# Editing a minibinder against an archaeal phosphoglycerate mutase

Target, phosphoglycerate mutase from Candidatus Pacearchaeota (possibly one domain): MEIVFVRHAEKKEGDGDLELSEKGIQQAKNLAKRLSNEHFDEIYCSGLKRAIETSNFISGELKLSLRIENSLNEFESNLLKIKEQEWDEKSKSHYGELKSFLEKFTNRAEEGKRILIIAHGITNRLILAILLELELKNLIRFRLLETAINEVYWMPKFGNWRLKYWNDVSHQPKELVEGKNKY

Starting binder, 65 residues: QERYFYVDDKKYKVYIQKIGDNIYRAKIERDDEVIDLHLYDEDGDANFDKFIEIIKELAKAINKV

Modelled complex:
């Protein structure tokens, strides 16, 4: 099995569950074009607007029904910076739901399916950590850009997940992926 | 830049290439396995030594039975 997981395109500025920005729409179109020639068996996304809107560009190209999974929603707290014993109950419950969702793929990893997931910066790093059994604190520097593509694959010989790609944004022109000046 | 490091007595080869203002490509190779990483450095001074702990942690995961 192969799992390709992607960070959503840029959202509008502001707090809350906002839609894609104009730049985010362009990023999502470029992402969809990049993925249009790939085969996928299943597509999942977070229940947040920015992930759903990003995914709609992709599911249209792939002609697959989008499956919404709230366990893929962005975490309210940066669990990568917080010791596990200090997590609140909401974070613990959400992390447990994410683990249970991912365990379903491990349980059928030898079926040879190719899975696409559209989620978020913290959630995607947690996906990597859960599947590869990594310590969360070490993923702080594995920061993802908008529409970044990541891939893990199952190794039947060893019974574990392996990393193939991390933070691939080659489908975006330079002006869409380089950061703004901070003041 | 090409460098070598060891994890659990296994030798790894790493290439690091700047691909944007704050974005670096790192390839970690052992035998037939290749991990392709795009690393973002907010400070703009990334090098092999800055990411070595993260790269070593990934290499340990590759070696799990």
């Amino acid at each position: 099995m192969e799992i390709v997981f992607v960070r959503h395109a840029e959202k509008k500025e502001g707090d809350g569950d906002l839609e894609l920005s104009e730049k985010g729409i362009q990023q999502a179109k470029n992402l969809a074009k990049r993925l249009s020639n790939e085969h996928f068996d299943e597509i999942y996304c977070s229940g947040l607007k920015r992930a759903i809107e990003t995914s709609n560009f992709i599911s249209g190209e792939l002609k697959l029904s989008l499956r919404i999974e709230n366990s893929l929603n962005e975490f309210e707290s940066n669990l990568l910076k917080i010791k596990e014993q200090e997590w609140d109950e909401k974070s613990k419950s959400h992390y447990g739901e994410l683990k249970s969702f991912l365990e379903k793929f491990t349980n059928r990893a030898e079926e040879g399916k190719r899975i696409l997931i559209i989620a978020h910066g913290i959630t995607n790093r947690l996906i990597l950590a859960i599947l590869l059994e990594l310590e969360l604190k070490n993923l702080i520097r594995f920061r993802l850009l908008e529409t970044a593509i990541n891939e893990v694959y199952w190794m039947p010989k060893f019974g574990n997940w392996r990393l193939k790609y991390w933070n691939d944004v080659s489908h975006q022109p330079k002006e869409l992926v380089e950061g703004k000046n901070k003041y | 830049q090409e460098r070598y490091f060891y994890v659990d007595d296994k030798k790894y080869k790493v290439y690091i290439q700047k691909i944007g203002d704050n974005i670096y490509r790192a390839k970690i190779e052992r035998d037939d396995e290749v991990i392709d990483l795009h690393l973002y450095d907010e400070d703009g001074d990334a090098n092999f030594d800055k990411f070595i702990e993260i790269i070593k942690e990934l290499a340990k995961a590759i070696n799990k039975v």

The site centered on a target strand running through R162, L163, K164 and W166, which paired with the binder's fourth strand. Beside it, target N138, R141 and F142 faced the binder's helix, while R143 and L145 met the end of that fourth strand.

Nothing was measured in a lab: all structures and outcomes were computed. Each trial edited the best binder so far, called the reference, and was compared with it.

## Trial 1: V34→F/K64→R

Binder V34, on the pairing strand, grazed target L163 and K164. Binder K64, in the tail, made a backbone hydrogen bond to target N160.

The pair was predicted to be deleterious and was dropped. No reliable binding arrangement emerged. Phenylalanine may have crowded the strand's edge, but neither edit was tested alone.

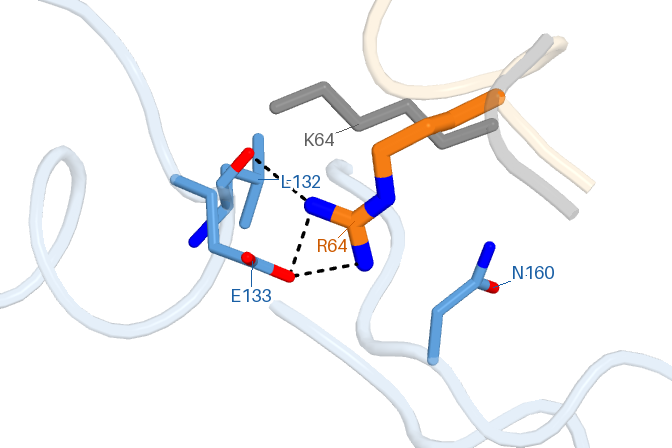
K64→R near target L132, E133 and N160, with the old side chain gray, the new one orange and target residues blue. Dashes in these pictures mark polar contacts in a single prediction; the text goes by what most predictions agree on, which may be fewer bonds.

## Trial 2: E42→Y/L58→V

Binder loop residue E42 formed a salt bridge with target R143, and L58, on the helix, rested against target F142 and L163.

These edits were predicted to be deleterious, so the starting design remained the reference. The variant could not be placed confidently. Tyrosine lacks the charge for a salt bridge, and valine is shorter than leucine and less suited to helices, so either could have mattered.

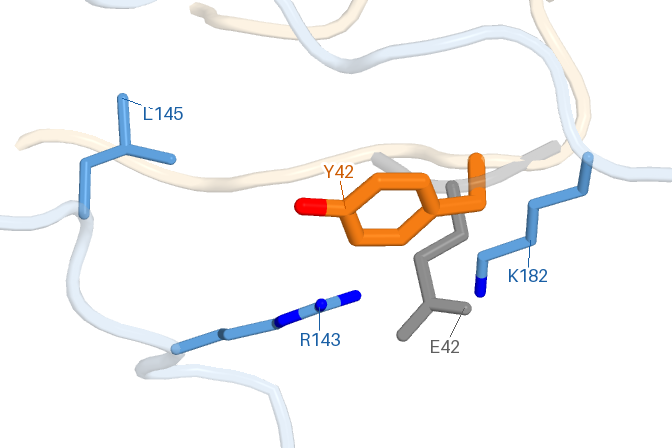
E42→Y beside target R143, L145 and K182.

## Trial 3: R30→K/D36→N/I62→M

Binder R30, on the third strand, lay near the like-charged target R162. Binder D36 paired its backbone with target K164 and W166, and helix residue I62 made a backbone hydrogen bond to R162.

Together they were predicted to be strongly beneficial, and all three entered the reference. K30 no longer lingered near R162, possibly easing repulsion. N36 kept the strand pairing and added packing on target Y165, while M62 kept its backbone bond. Elsewhere, binder E53 gained a salt bridge with target R141. No single edit could be credited.

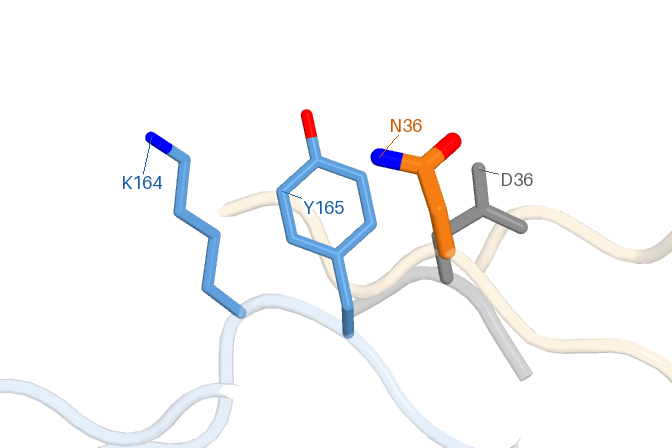
D36→N next to target K164 and Y165.

## Trial 4: A46→V/V65→N

Binder A46, in a loop, had no lasting target contact. The terminal V65 leaned on target F158.

A strongly deleterious effect was predicted, with no dependable pose, and both edits were discarded. Polar asparagine may have been a poor partner for an aromatic ring, or valine may have strained the binder's loop.

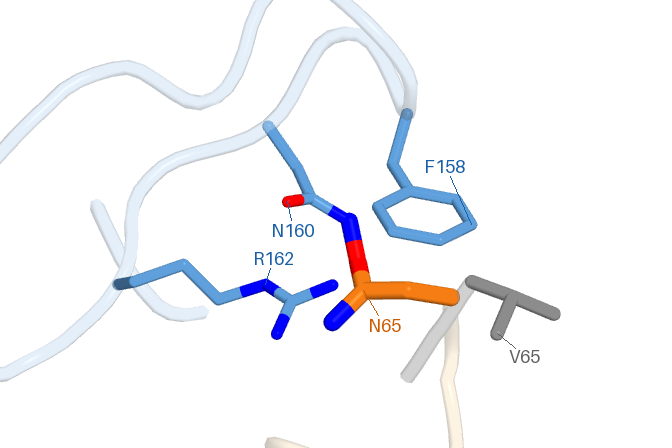
V65→N near target F158, N160 and R162.

## Trial 5: E42→D/E57→D

Binder E42 packed against target R143 and formed a salt bridge with it. On the helix, E57 hydrogen-bonded to target N138 and touched F142.

Although both charges were preserved, the change was predicted to be strongly deleterious and was not kept. The binder's position became uncertain. Aspartate is one carbon shorter than glutamate and a poorer helix former, so lost reach or a less stable helix could explain this.

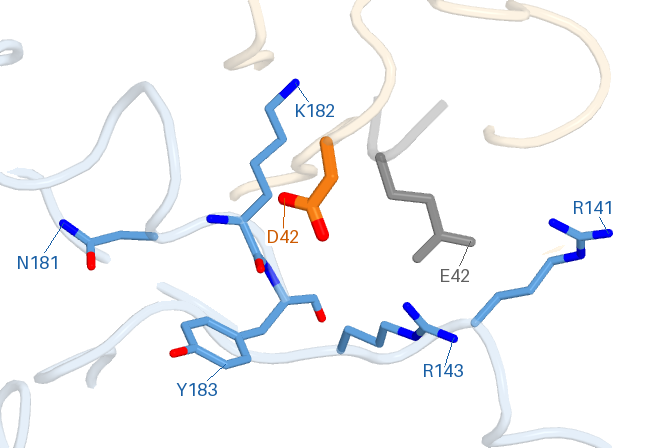
E42→D among target R141, R143 and K182.

## Trial 6: H38→L/K64→R

Binder H38, on the pairing strand, hydrogen-bonded to target W166 and N167 and packed along N167 through V169. Binder K64 bonded to the backbone of target L132 and E133 and made a backbone bond to R162.

This pair was predicted to be beneficial and was carried forward. The pose shifted, and R64 formed a salt bridge with target E133. L38 kept its backbone bonds but lost D168 and V169, and binder N36 lost its pairing with target K164. The new salt bridge may have outweighed these losses, although K64→R had also been part of the deleterious trial 1.

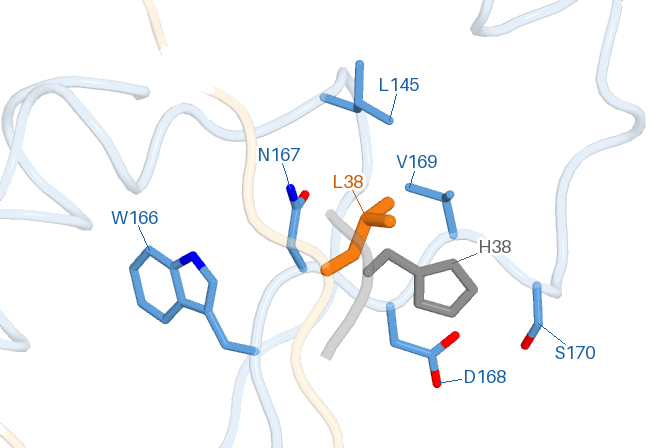
H38→L alongside target W166, N167, D168 and V169.

## Trial 7: Y40→E/V65→N

Binder Y40, on the fourth strand, paired its backbone with target R143, packed on R143 and L145, and hydrogen-bonded to N181. Binder V65 now only brushed target F158.

The prediction was strongly deleterious, and the reference stood. No trustworthy complex was obtained. Glutamate might attract R143, but it offers no ring to cover L145. V65→N, shared with trial 4, was also a suspect.

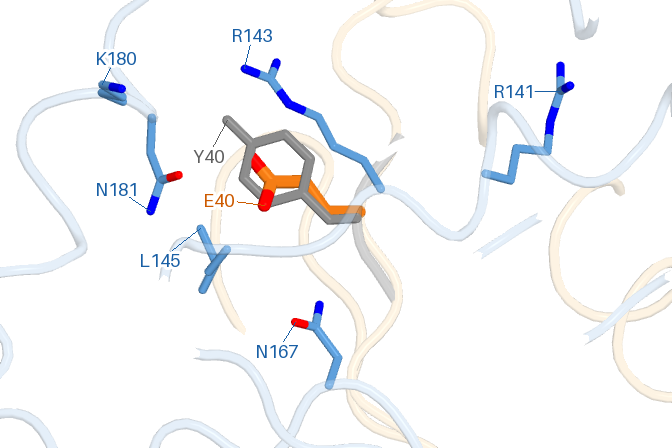
Y40→E near target R143, L145 and N181.

## Trial 8: V34→F/Y40→E

Binder V34 lightly touched target K164, while Y40 lay against target R143, L145 and N181.

This combination was predicted to be strongly deleterious, had no convincing pose, and was set aside. Two poor results with Y40→E suggested that the ring mattered, but each partner edit had also appeared in another deleterious trial, leaving the cause unsettled.

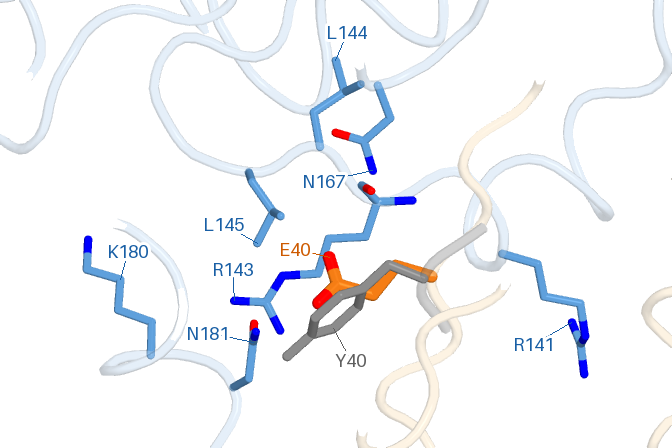
Y40→E with target R141, R143, L145 and N181.

## Trial 9: Y12→F/E57→I

Binder Y12, on the second strand, hydrogen-bonded to target R162. Binder E57 bonded to target N138 and the backbone of E135, close to that residue's negative charge.

The edits were predicted to be beneficial and joined the reference. F12 had no persistent target contact, while I57 packed against target L134, N138 and F142. The pose shifted, restoring binder N36's pairing with target K164 and binder E33's salt bridge with target R162. Isoleucine plausibly suited this partly hydrophobic patch better than either acidic residue, though its effect was not separated from Y12→F.

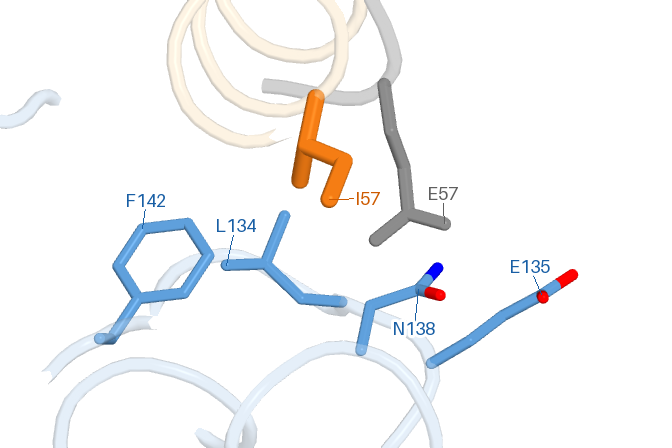
E57→I beside target L134, E135, N138 and F142.

## Trial 10: L37→Q/K50→R

Binder L37, in the pairing strand, packed on target W166. Helix residue K50 made only glancing contact with target R141.

Changing both was predicted to be strongly deleterious, and neither was retained. With no reliable pose, one could only infer that glutamine made a poor replacement for leucine against tryptophan, or that arginine clashed with R141.

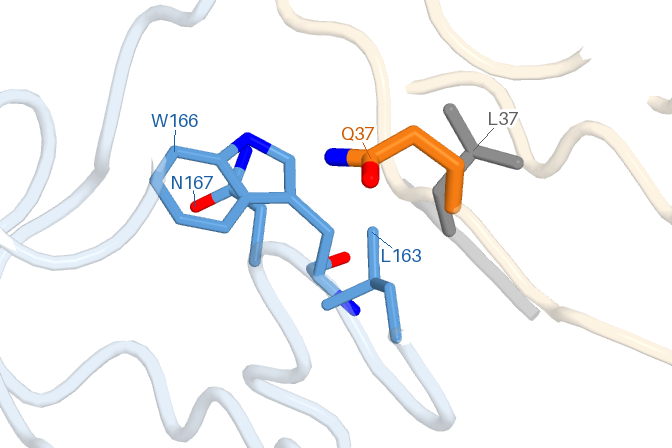
L37→Q near target L163, W166 and N167.

## Trial 11: Q1→M/R25→A

Binder Q1 and R25, on the first and third strands, had no regular contact with the target.

The result was predicted to be neutral, leaving the reference unchanged. Neither replacement engaged the target, which probably explained the tolerance.

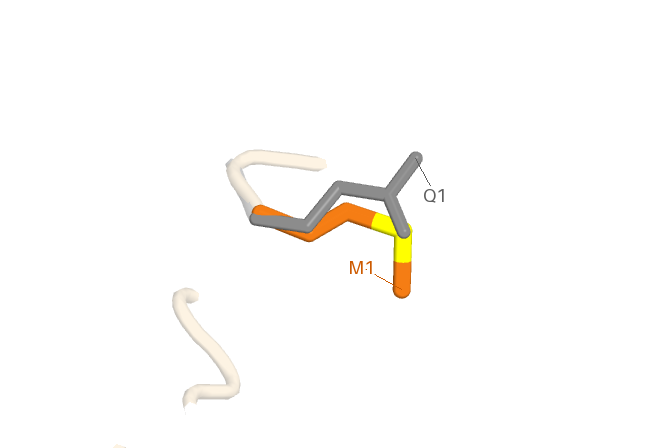
Q1→M, with no target residue close enough to draw.

## Trial 12: N36→E/E53→L

Binder N36 paired with target K164 and W166 and packed on Y165. Helix residue E53 formed a salt bridge with target R141.

These edits were predicted to be neutral and were not adopted. E36 kept the same contacts, consistent with backbone bonds mattering more than charge there. L53 packed on target N138 and R141, perhaps compensating for the missing salt bridge.

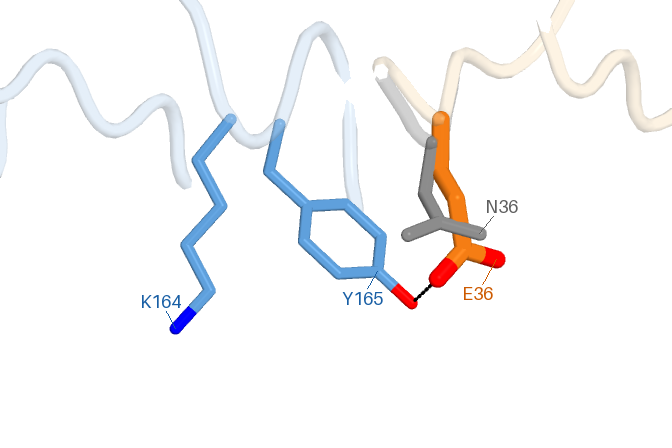
N36→E next to target K164 and Y165.

## Trial 13: D21→M/I35→L/R64→M

Binder loop residue D21 sat near the like-charged target E178. Binder I35, on the pairing strand, packed on target L163, and R64 contacted target L132, E133 and R162.

The trio was predicted to be strongly deleterious and was rejected. No confident arrangement remained. Any relief of repulsion at position 21 may have been outweighed by losing arginine's polar contacts or isoleucine's strand-favoring shape.

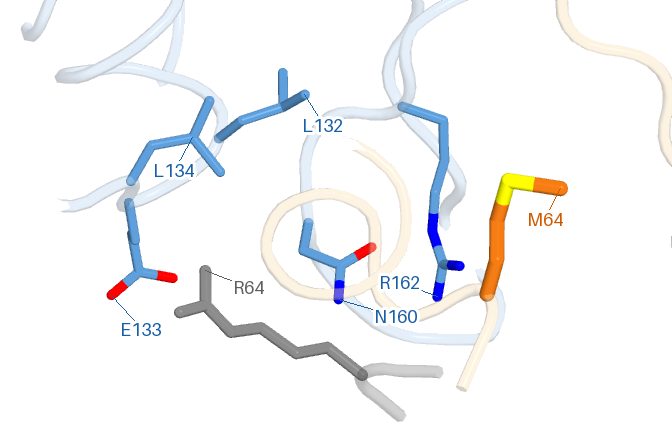
R64→M near target L132, E133 and R162.

## Trial 14: I23→V/I35→P

Binder I23, on the third strand, packed against target E178, and I35 against target L163.

A strongly deleterious outcome was predicted, without a credible pose, so the reference stayed. Proline lacks a backbone NH and fits strands poorly, so it may have disrupted the neighboring pairing. A contribution from I23→V could not be excluded.

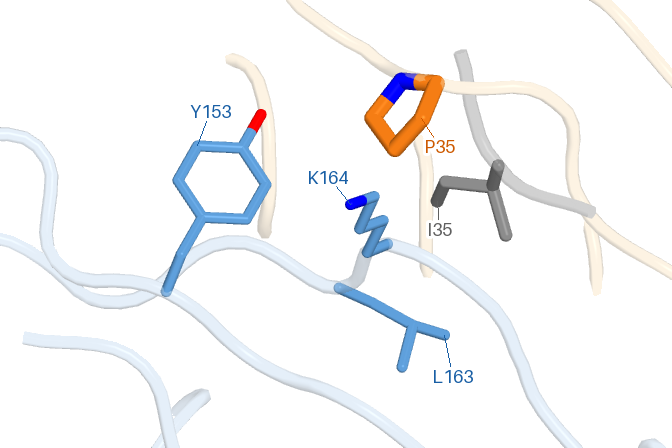
I35→P beside target Y153, L163 and K164.

## Trial 15: F5→I/L38→H

Binder F5, on the first strand, had no sustained target contact. Binder L38 made backbone bonds to target W166 and N167 and packed on N167.

The pair was predicted to be beneficial and became the reference. I5 also stayed clear of the target. The restored H38 packed along target N167 through S170 and hydrogen-bonded to V169's backbone, while binder N22 and I23 gained backbone bonds to target E178. Histidine plausibly suited this polar loop, which would mean trial 6 improved despite leucine, but neither swap at position 38 was isolated.

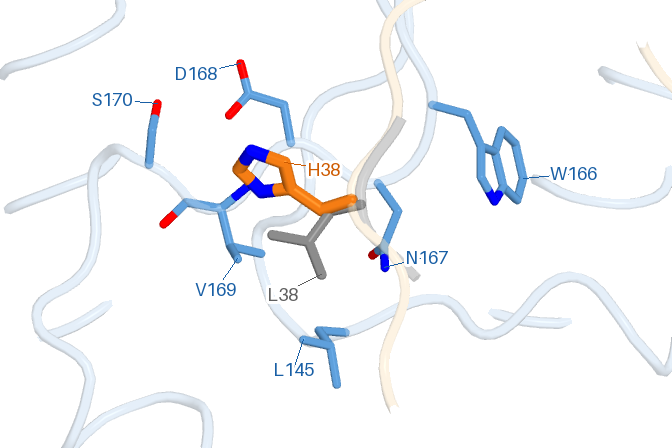
L38→H alongside target W166, N167, D168, V169 and S170.

## The final design

The best design overall came from trial 15: QERYIYVDDKKFKVYIQKIGDNIYRAKIEKDDEVINLHLYDEDGDANFDKFIEIIKILAKAMNRV

It carried F5→I/Y12→F/R30→K/D36→N/E57→I/I62→M/K64→R. Its modelled interface was confident, and it was predicted to be a large improvement on the start.

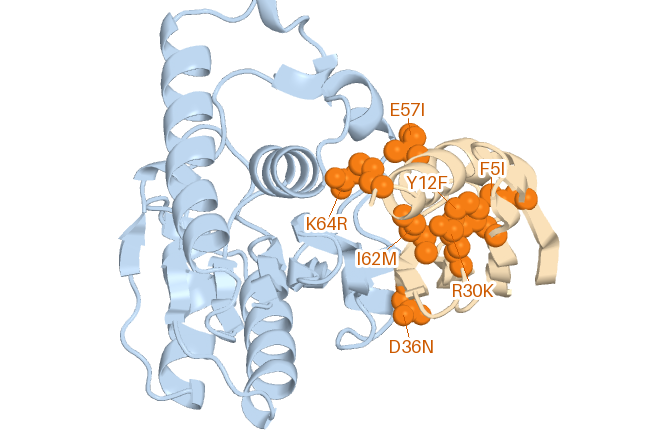
The final complex, with the target pale blue, the binder pale orange and side chains that differ from the start as orange spheres.

## What this target wants

The predictions favored an intact strand pairing from binder positions 36 and 38 to target K164 and W166. Position 36 accepted asparagine or glutamate, and histidine at 38 reached furthest along the adjoining target loop.

Around this pairing, they favored hydrophobic binder side chains: I35 on target L163, L37 on W166, and I54, I57 and L58 around F142, with Y40 covering L145 and V65 on F158. At the rim, they favored long, charged residues: binder E33 and E42 opposite target R162 and R143, and binder R64 opposite target E133.

They disfavored variants with proline or extra bulk in the pairing strand, polar replacements at 37, 40 or 65, or shortened side chains at 42, 57 or 58. Because every trial combined edits, these preferences remained inferences.